Side-chain changes in a minibinder designed against a Marinomonas GCN5-related N-acetyltransferase

The target, a GCN5-related N-acetyltransferase from Marinomonas, had the sequence: MGDIDFQLLALRKENKADMLFIKNLYYMSRTAEMATVPWSFSDKKFFLKKQFTLQKKHFDKVYPQAIKQLVLYQGQPIGRLYTAVNEKNKDWHLIDITLLPEHCGLGIGRYLITQLINKVSSKKAKLTLYVHSRNPAYQLYVDMGFEKIGDKEGYYHMQNNCLESRALPYHIC

The starting design, a minibinder of 79 residues, had the sequence: SAKEMAASIKKIVDFFKKNIPSTPKLKKLYKEAAKLFKEFDKLSDDEEMEEVLEEIEEVFDDIIPEIFFPDGIYRRPFQ

Folding the sequences together gives this model.
Amino acid sequence: MGDIDFQLLALRKENKADMLFIKNLYYMSRTAEMATVPWSFSDKKFFLKKQFTLQKKHFDKVYPQAIKQLVLYQGQPIGRLYTAVNEKNKDWHLIDITLLPEHCGLGIGRYLITQLINKVSSKKAKLTLYVHSRNPAYQLYVDMGFEKIGDKEGYYHMQNNCLESRALPYHIC
Amino acid sequence: SAKEMAASIKKIVDFFKKNIPSTPKLKKLYKEAAKLFKEFDKLSDDEEMEEVLEEIEEVFDDIIPEIFFPDGIYRRPFQ
């Protein structure tokens, strides 16, 4: 994977035609996680299909007003970014950010989250998320100004007060 | 086939039982699944096996959220 020009990143609203991509994104993003599980390929695919269906049902139930976006690079889908706005306090919640494996580790996630923080800051709101305590992204969120505000069943509930705009990276980290 | 599907589900459920801590609700679901697997193993009629397999799949669909959505929080598997 060569250099990434962050100016070529874009977001667009997910539509029904994107479902095949969203399913493949789910499967591809979990390949490494499934590598340690002693099941056949067909059993892994069966399990992931069930898990995808249940995640979609769960997100639709918990976040019926979710803002569901695809992440595009040079016009091609490379991931998704799901957010929701709490109706009572107007704070934002990052539901999911997932990139294809070949687009991970290139600073894209950091760029997108920085843009999100700046957007939420401009609305004078806070941004929350959940991250598994063993997920390497935890340290990334801490570095970006998220603080732990709770701990539930192995997940950290994290909050960014979005008090100041953050510089967008112009070079690849 | 029904036999292959039931075997796949049992293998996955056994892995969950061994590797993921159980809640009281999850333990009840495992007991229900074990009963259904035992009933399934006694059958030789294709129609009866398909009927019990459907019950096994319903229990499996209840087990997955208890592992990955306890108290409504979605978890990634095996972390």
């Amino acid at each position: 994977m060569g250099d990434i020009d962050f100016q070529l990143l874009a977001l667009r609203k997910e539509n029904k035609a994107d479902m095949l991509f969203i399913k493949n994104l789910y499967y591809m993003s979990r390949t490494a996680e499934m590598a340690t599980v002693p099941w056949s390929f067909s059993d892994k695919k069966f399990f992931l299909k069930k898990q995808f269906t249940l995640q979609k049902k769960h997100f639709d139930k918990v976040y019926p007003q979710a803002i569901k976006q695809l992440v595009l690079y040079q016009g091609q889908p490379i991931g998704r970014l799901y957010t929701a706005v709490n109706e009572k306090n107007k704070d934002w919640h990052l539901i999911d950010i997932t990139l294809l494996p070949e687009h991970c580790g290139l600073g894209i996630g950091r760029y997108l989250i920085t843009q999100l923080i700046n957007k939420v800051s401009s609305k004078k709101a806070k941004l929350t998320l959940y991250v598994h305590s063993r997920n390497p992204a935890y340290q990334l969120y801490v570095d970006m100004g998220f603080e732990k505000i709770g701990d539930k069943e192995g997940y950290y509930h994290m909050q960014n007060n979005c008090l100041e705009s953050r510089a967008l990276p112009y070079h690849i980290c | 086939s029904a036999k292959e599907m039931a075997a796949s589900i049992k293998k996955i459920v056994d892995f969950f039982k061994k590797n993921i801590p159980s809640t009281p609700k999850l333990k009840k679901l495992y007991k229900e699944a074990a009963k259904l697997f035992k009933e399934f193993d006694k059958l030789s009629d294709d129609e009866e096996m398909e009927e019990v397999l459907e019950e096994i799949e319903e229990v499996f669909d209840d087990i997955i959220p208890e592992i990955f959505f306890p108290d409504g929080i979605y978890r990634r598997p095996f972390q």

On one side of the target site, Val37, Pro38, Trp39, Phe46 and Phe47 formed a hydrophobic patch, bordered by Asp43, Lys50 and Leu54, which met the binder's first and third helices. The binder's C-terminal loop ran across a more polar region that included target Arg30, Glu33, Gln55, His58, Tyr130, Glu153 and Tyr155.

All structures and binding outcomes described here were computed, not measured. Each step altered the best design so far, called the parent, and was compared with it; changes were kept only when predicted binding improved.

Step 1. F15A shortened Phe15 in the binder's first helix, where the ring had rested against target Val37, Pro38 and Trp39. Predicted binding was greatly reduced. The variant could not be placed reliably on the target, probably because a methyl group could not cover this edge of the hydrophobic patch.

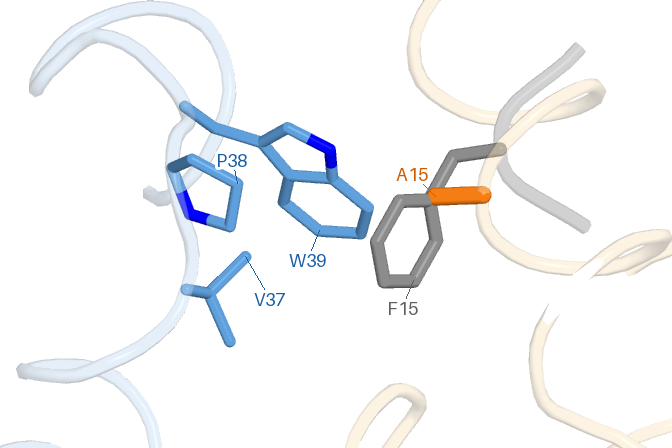
F15A is shown with the old side chain in gray, the new one in orange, and target Val37, Pro38 and Trp39 in blue. Here and below, any dashes link polar atoms that lie close in one sampled model; the discussion ignores those that don't recur across predictions.

Step 2. I12E put a carboxylate in place of binder Ile12, a first-helix residue nestled among target Trp39, Phe46 and Phe47. The change was predicted to be strongly deleterious, and no dependable complex emerged. The likely cause was lost nonpolar contact, compounded by the cost of burying a charge among aromatic rings.

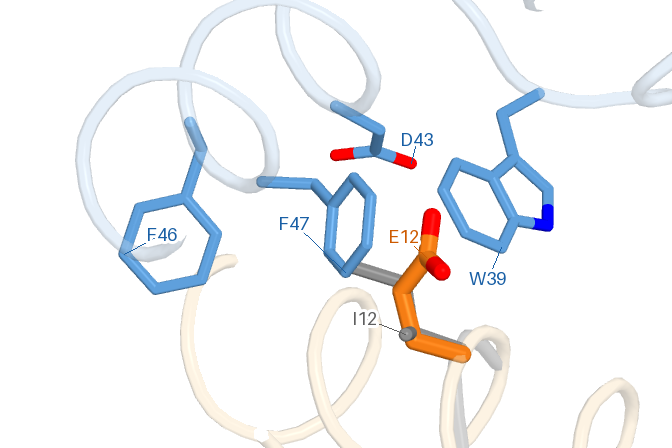
I12E is laid onto the parent's pose beside target Trp39, Asp43, Phe46 and Phe47.

Step 3. F69L+D71P+R76L altered the binder's loop. Phe69 had contacted target Leu54, Gln55 and His58, and Asp71 had touched target Lys152. Arg76, near the like-charged target Arg30, had made a salt bridge with Glu33 and a backbone hydrogen bond to Tyr155. Predicted binding was essentially unchanged. However, the binder shifted, none of the new residues held a steady contact, and interactions with target Val37, Phe47 and His58 were lost elsewhere. The result therefore said little about what the old residues contributed in the original pose.

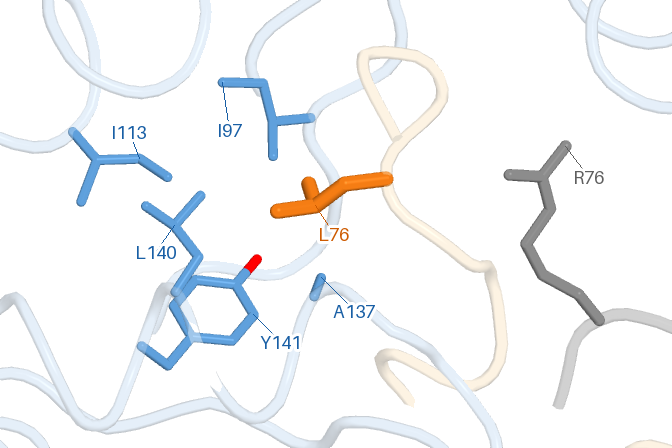
R76L is shown with the parent laid onto the new pose, beside target Ile97, Ile113, Ala137, Leu140 and Tyr141.

Step 4. F69Y added a hydroxyl to the binder loop ring that lay against target Leu54, Gln55 and His58. It was predicted to be neutral. Tyr69 retained Gln55 and His58 but not Leu54, while binder Phe78 exchanged contact with target Trp39 for Glu33. These partly polar surroundings apparently accepted a hydroxyl without rewarding it.

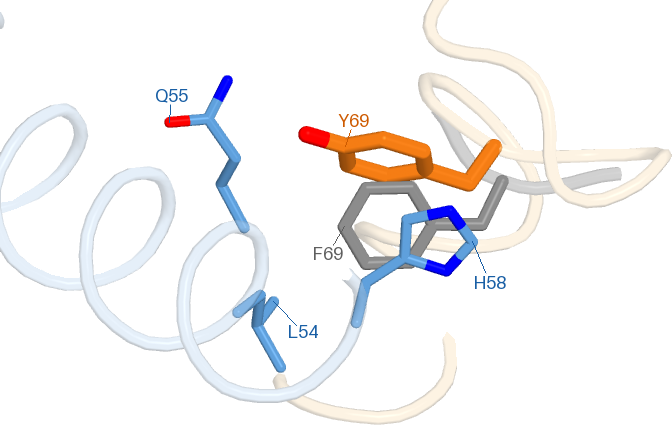
F69Y appears with target Leu54, Gln55 and His58.

Step 5. D61F replaced Asp61 in the binder's third helix, which had lain against target Lys50 and formed a salt bridge with it. Predicted affinity was far lower, and the binding arrangement became uncertain. A phenyl ring cannot balance the lysine's charge, which suggested that the ion pair mattered.

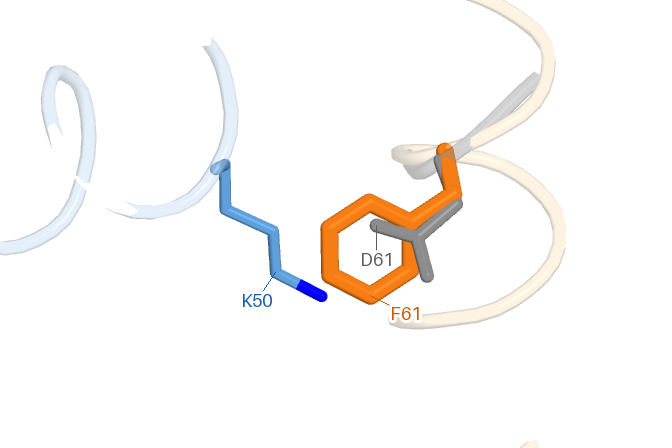
D61F is overlaid on the parent's pose next to target Lys50.

Step 6. F37L+P65S changed binder Phe37, a second-helix residue without persistent target contact, and Pro65, which met target Leu54 from the third helix. The variant was a better predicted binder and became the parent. Leu37 stayed off the interface and Ser65 only grazed Leu54, but binder Ser8 and Ile64 gained contacts with target Phe46 and Phe47, respectively, and binder Glu57 formed a salt bridge with Lys50. Removing a helical proline or repacking the binder may have seated the helices better, though the two changes were not separated.

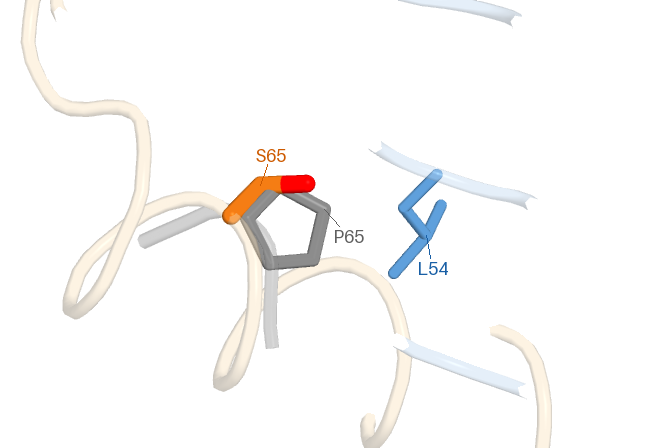
P65S is shown beside target Leu54.

Step 7. I12G removed the binder side chain that sat among target Trp39, Phe46 and Phe47. This was expected to reduce affinity sharply. Gly12 scarcely reached Trp39, and binder Phe16, Arg76 and Phe78 lost interactions with target Trp39, Glu33 and Val37, respectively. Since glycine introduced no charge, this result and I12E together pointed to a need for hydrophobic bulk.

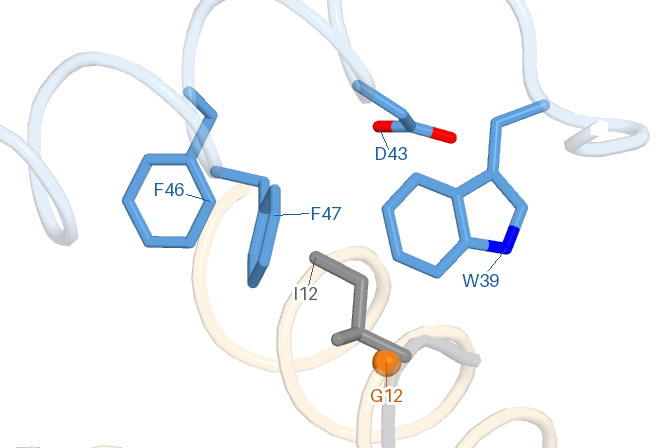
I12G appears with target Trp39, Asp43, Phe46 and Phe47.

Step 8. F15L+F60M exchanged two binder rings for other nonpolar side chains. Phe15 had covered target Val37, Pro38 and Trp39, and Phe60, in the third helix, had adjoined target Phe46 and Lys50. The pair was predicted to be highly deleterious, leaving no trustworthy model of the complex. Hydrophobicity alone seemed insufficient at one or both positions, where a broad, flat ring may have fitted better.

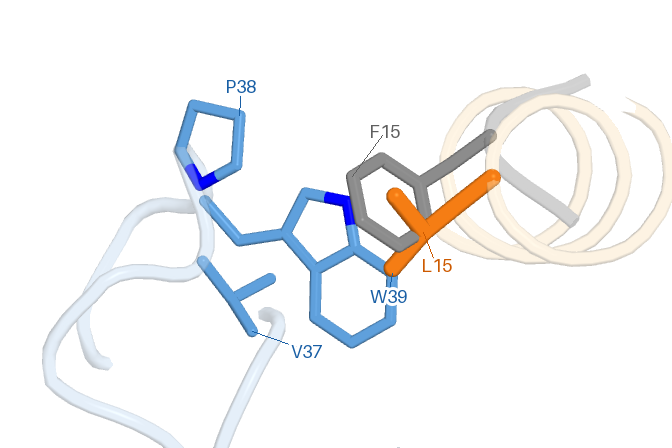
F15L is drawn with target Val37, Pro38 and Trp39.

Step 9. Y74D replaced binder Tyr74, a loop residue that in this parent donated or accepted a hydrogen bond with target Arg30. Predicted binding was improved, and the change was carried forward. Asp74 formed a salt bridge with Arg30 and a hydrogen bond to target Gln55, although it approached the like-charged target Asp96. Binder Phe69 gained contact with target Gln51, while Ser8 lost Phe46. A short polar side chain able to bond with its neighbors probably suited this position better than a bulky ring.

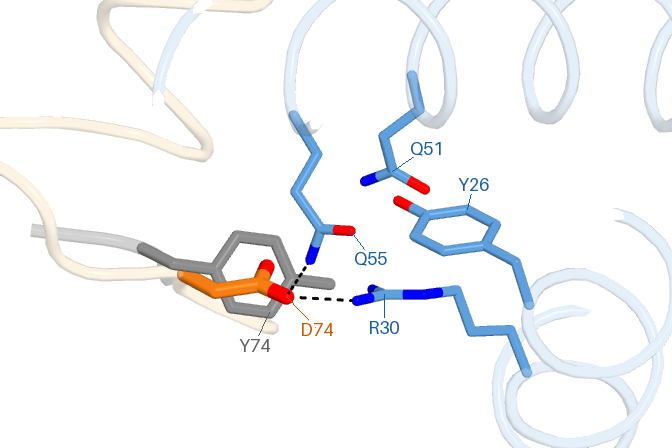
Y74D is shown among target Tyr26, Arg30, Gln51 and Gln55.

Step 10. D61W+F69V+I73M spanned the third helix and loop. Binder Asp61 had paired with target Lys50 and touched Leu54; Phe69 had contacted target Gln51, Leu54, Gln55 and His58, with a backbone hydrogen bond to the last; and Ile73 had leaned on target Tyr130 and Tyr155. The variant was a much poorer predicted binder and could not be positioned with confidence. Loss of the carboxylate, as in D61F, was a plausible cause, but the loop changes may also have contributed.

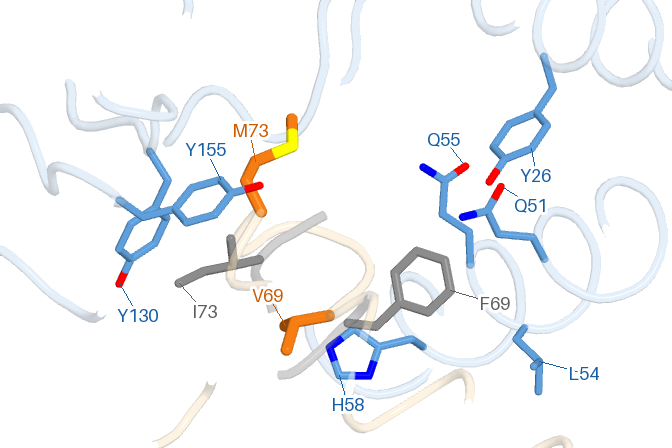
F69V+I73M is laid onto the parent's pose with target Tyr26, Gln51, Leu54, Gln55, His58, Tyr130 and Tyr155.

Step 11. K11Q+F68W altered binder Lys11, in the first helix and by then salt-bridged to target Asp43, and Phe68, in the third helix against target Phe47. Predicted affinity fell steeply. Gln11 only brushed target Pro38 and Asp43, whereas Trp68 kept Phe47 and reached Gln51. Binder Phe69, Asp74 and Phe78 lost their respective interactions with target Gln51, Arg30 and Met34. The missing charge, displacement of the loop by the larger ring, or both could have been responsible.

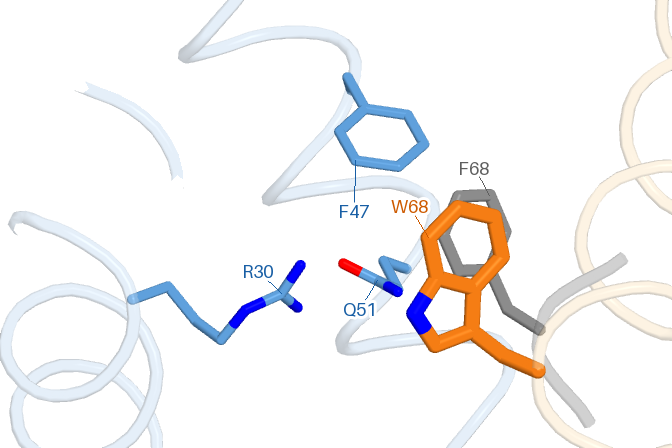
F68W appears with target Arg30, Phe47 and Gln51.

Step 12. D61E lengthened the binder side chain that paired with target Lys50 and touched Leu54. The change was predicted to be neutral. Glu61 preserved both interactions, suggesting that extra length was tolerated while the negative charge remained.

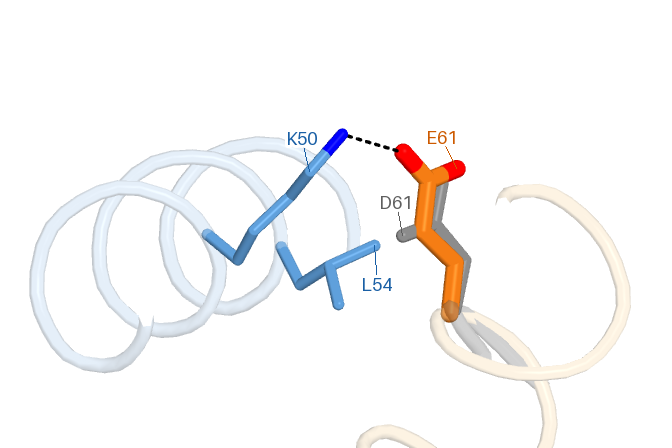
D61E is shown next to target Lys50 and Leu54.

Step 13. M49Q substituted a polar residue for binder Met49, in the third helix and without lasting target contact. Predicted affinity was about the same. Gln49 likewise stayed clear of the target, which probably explained the lack of effect.

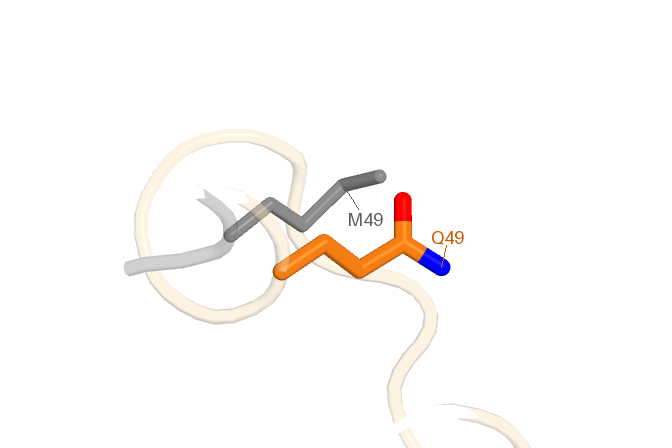
M49Q is shown with no target residue near enough to be drawn.

Step 14. D61N converted the carboxylate of binder Asp61, the partner of target Lys50 and neighbor of Leu54, into an amide. Predicted binding was severely reduced, and no reliable placement was found. Because asparagine is close to aspartate in size and glutamate had been tolerated, charge was the most likely requirement.

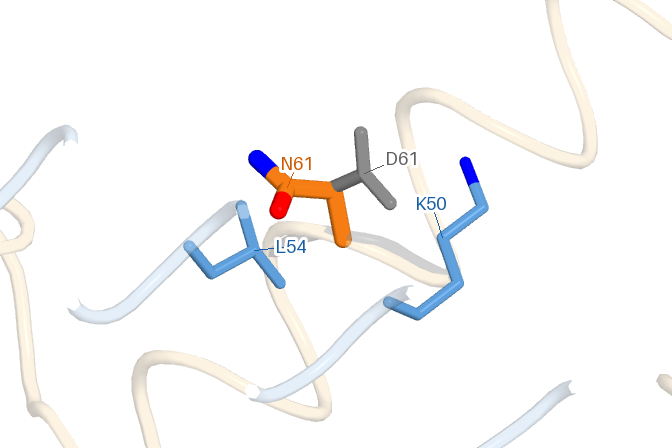
D61N is overlaid on the parent's pose beside target Lys50 and Leu54.

Step 15. F69Y+R75G changed two binder loop residues: Phe69, against target Gln51, Leu54, Gln55 and His58, and Arg75, which lay along target Glu153 and Tyr155 and formed a salt bridge with the former. The variant was a poorer predicted binder. Tyr69 lost Gln51 and the backbone bond to His58, and Gly75 made only glancing contacts. Binder Ile73 gained a backbone hydrogen bond to His58, but Asp74 and Arg76 lost interactions with target Arg30. As F69Y had been neutral in an earlier parent, removal of the arginine was the likelier cause.

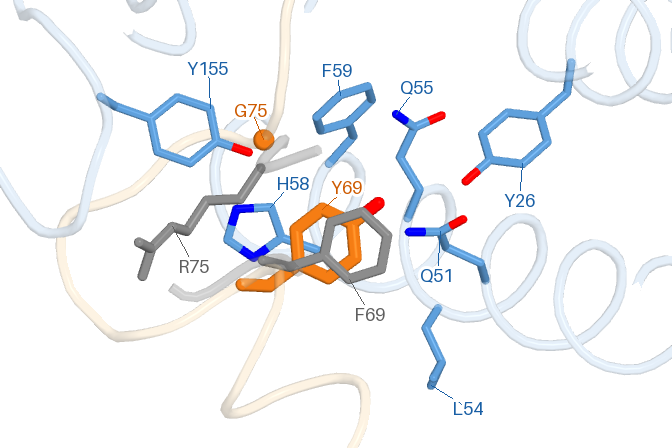
F69Y+R75G is drawn with target Tyr26, Gln51, Leu54, Gln55, His58, Phe59 and Tyr155.

Step 16. F68L+R75L placed leucine at binder Phe68, which met target Phe47, and at Arg75, which engaged target Glu153 and Tyr155. The combination was expected to reduce affinity greatly. Leu68 left Phe47 and merely skimmed Gln51, while Leu75 retained Tyr155 without the salt bridge. Binder Phe69 and Ile73 also parted from target Gln51 and Tyr155, respectively. Both the aromatic contact and the ion pair may have mattered, in unknown proportions.

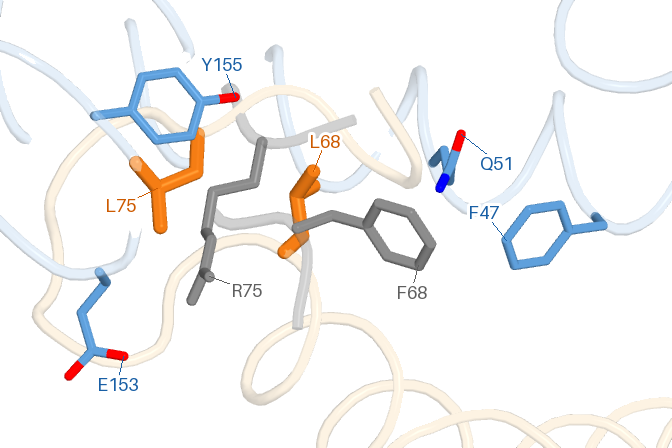
F68L+R75L appears with target Phe47, Gln51, Glu153 and Tyr155.

Step 17. M49Q+P70G+D74S altered binder Met49 and loop residue Pro70, neither in steady target contact, together with Asp74, which bonded to target Arg30 and Gln55 near Asp96. Predicted affinity was higher, and all three changes were kept. Gln49 remained off the interface, Gly70 made a backbone hydrogen bond to target His58, and Ser74 kept the Gln55 bond while fitting against Gln55 and Phe59. The Arg30 salt bridge disappeared, as did that between binder Glu57 and target Lys50. With M49Q neutral alone, a more flexible loop or relief of repulsion from Asp96 probably outweighed these losses.

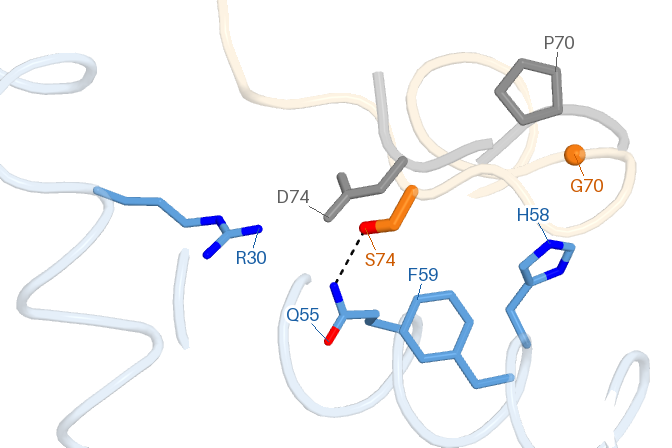
P70G+D74S is shown with target Arg30, Gln55, His58 and Phe59.

The design from step 17 was the best overall and a far better predicted binder than the start, with a confidently modelled interface. It carried F37L+M49Q+P65S+P70G+Y74S and had the sequence: SAKEMAASIKKIVDFFKKNIPSTPKLKKLYKEAAKLLKEFDKLSDDEEQEEVLEEIEEVFDDIISEIFFGDGISRRPFQ

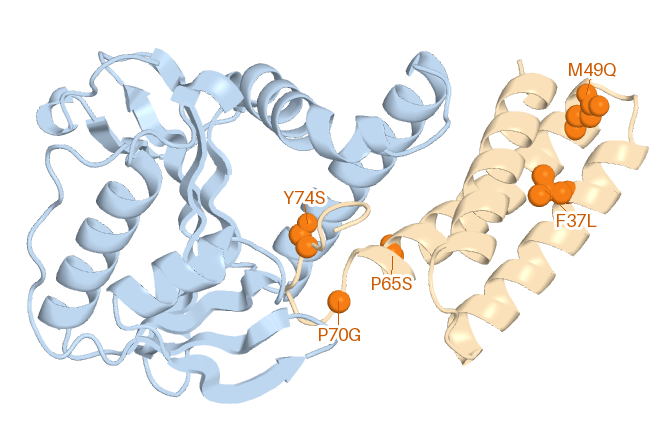
The whole final complex is shown with the target in pale blue, the binder in pale orange, and side chains that differ from the start as orange spheres.

The predictions favored a binder that covered the target's hydrophobic patch with large nonpolar side chains. The clearest cases were binder Ile12, among target Trp39, Phe46 and Phe47, and binder Phe15, over Val37, Pro38 and Trp39. Beside the patch, they favored aspartate or glutamate at binder position 61, opposite target Lys50. They also supported keeping binder Phe60 and Phe68 on the patch, and Lys11 and Arg75 opposite target Asp43 and Glu153, although these were changed only in combinations.

In the binder's loop, position 69 accepted phenylalanine or tyrosine, and position 74 was best served by a small polar residue bonding to target Gln55. Replacing the prolines at binder positions 65 and 70 accompanied predicted gains, but neither change was tested alone. The predictions argued most firmly against charging or removing the side chain at position 12, truncating the ring at position 15, and giving up the negative charge at position 61.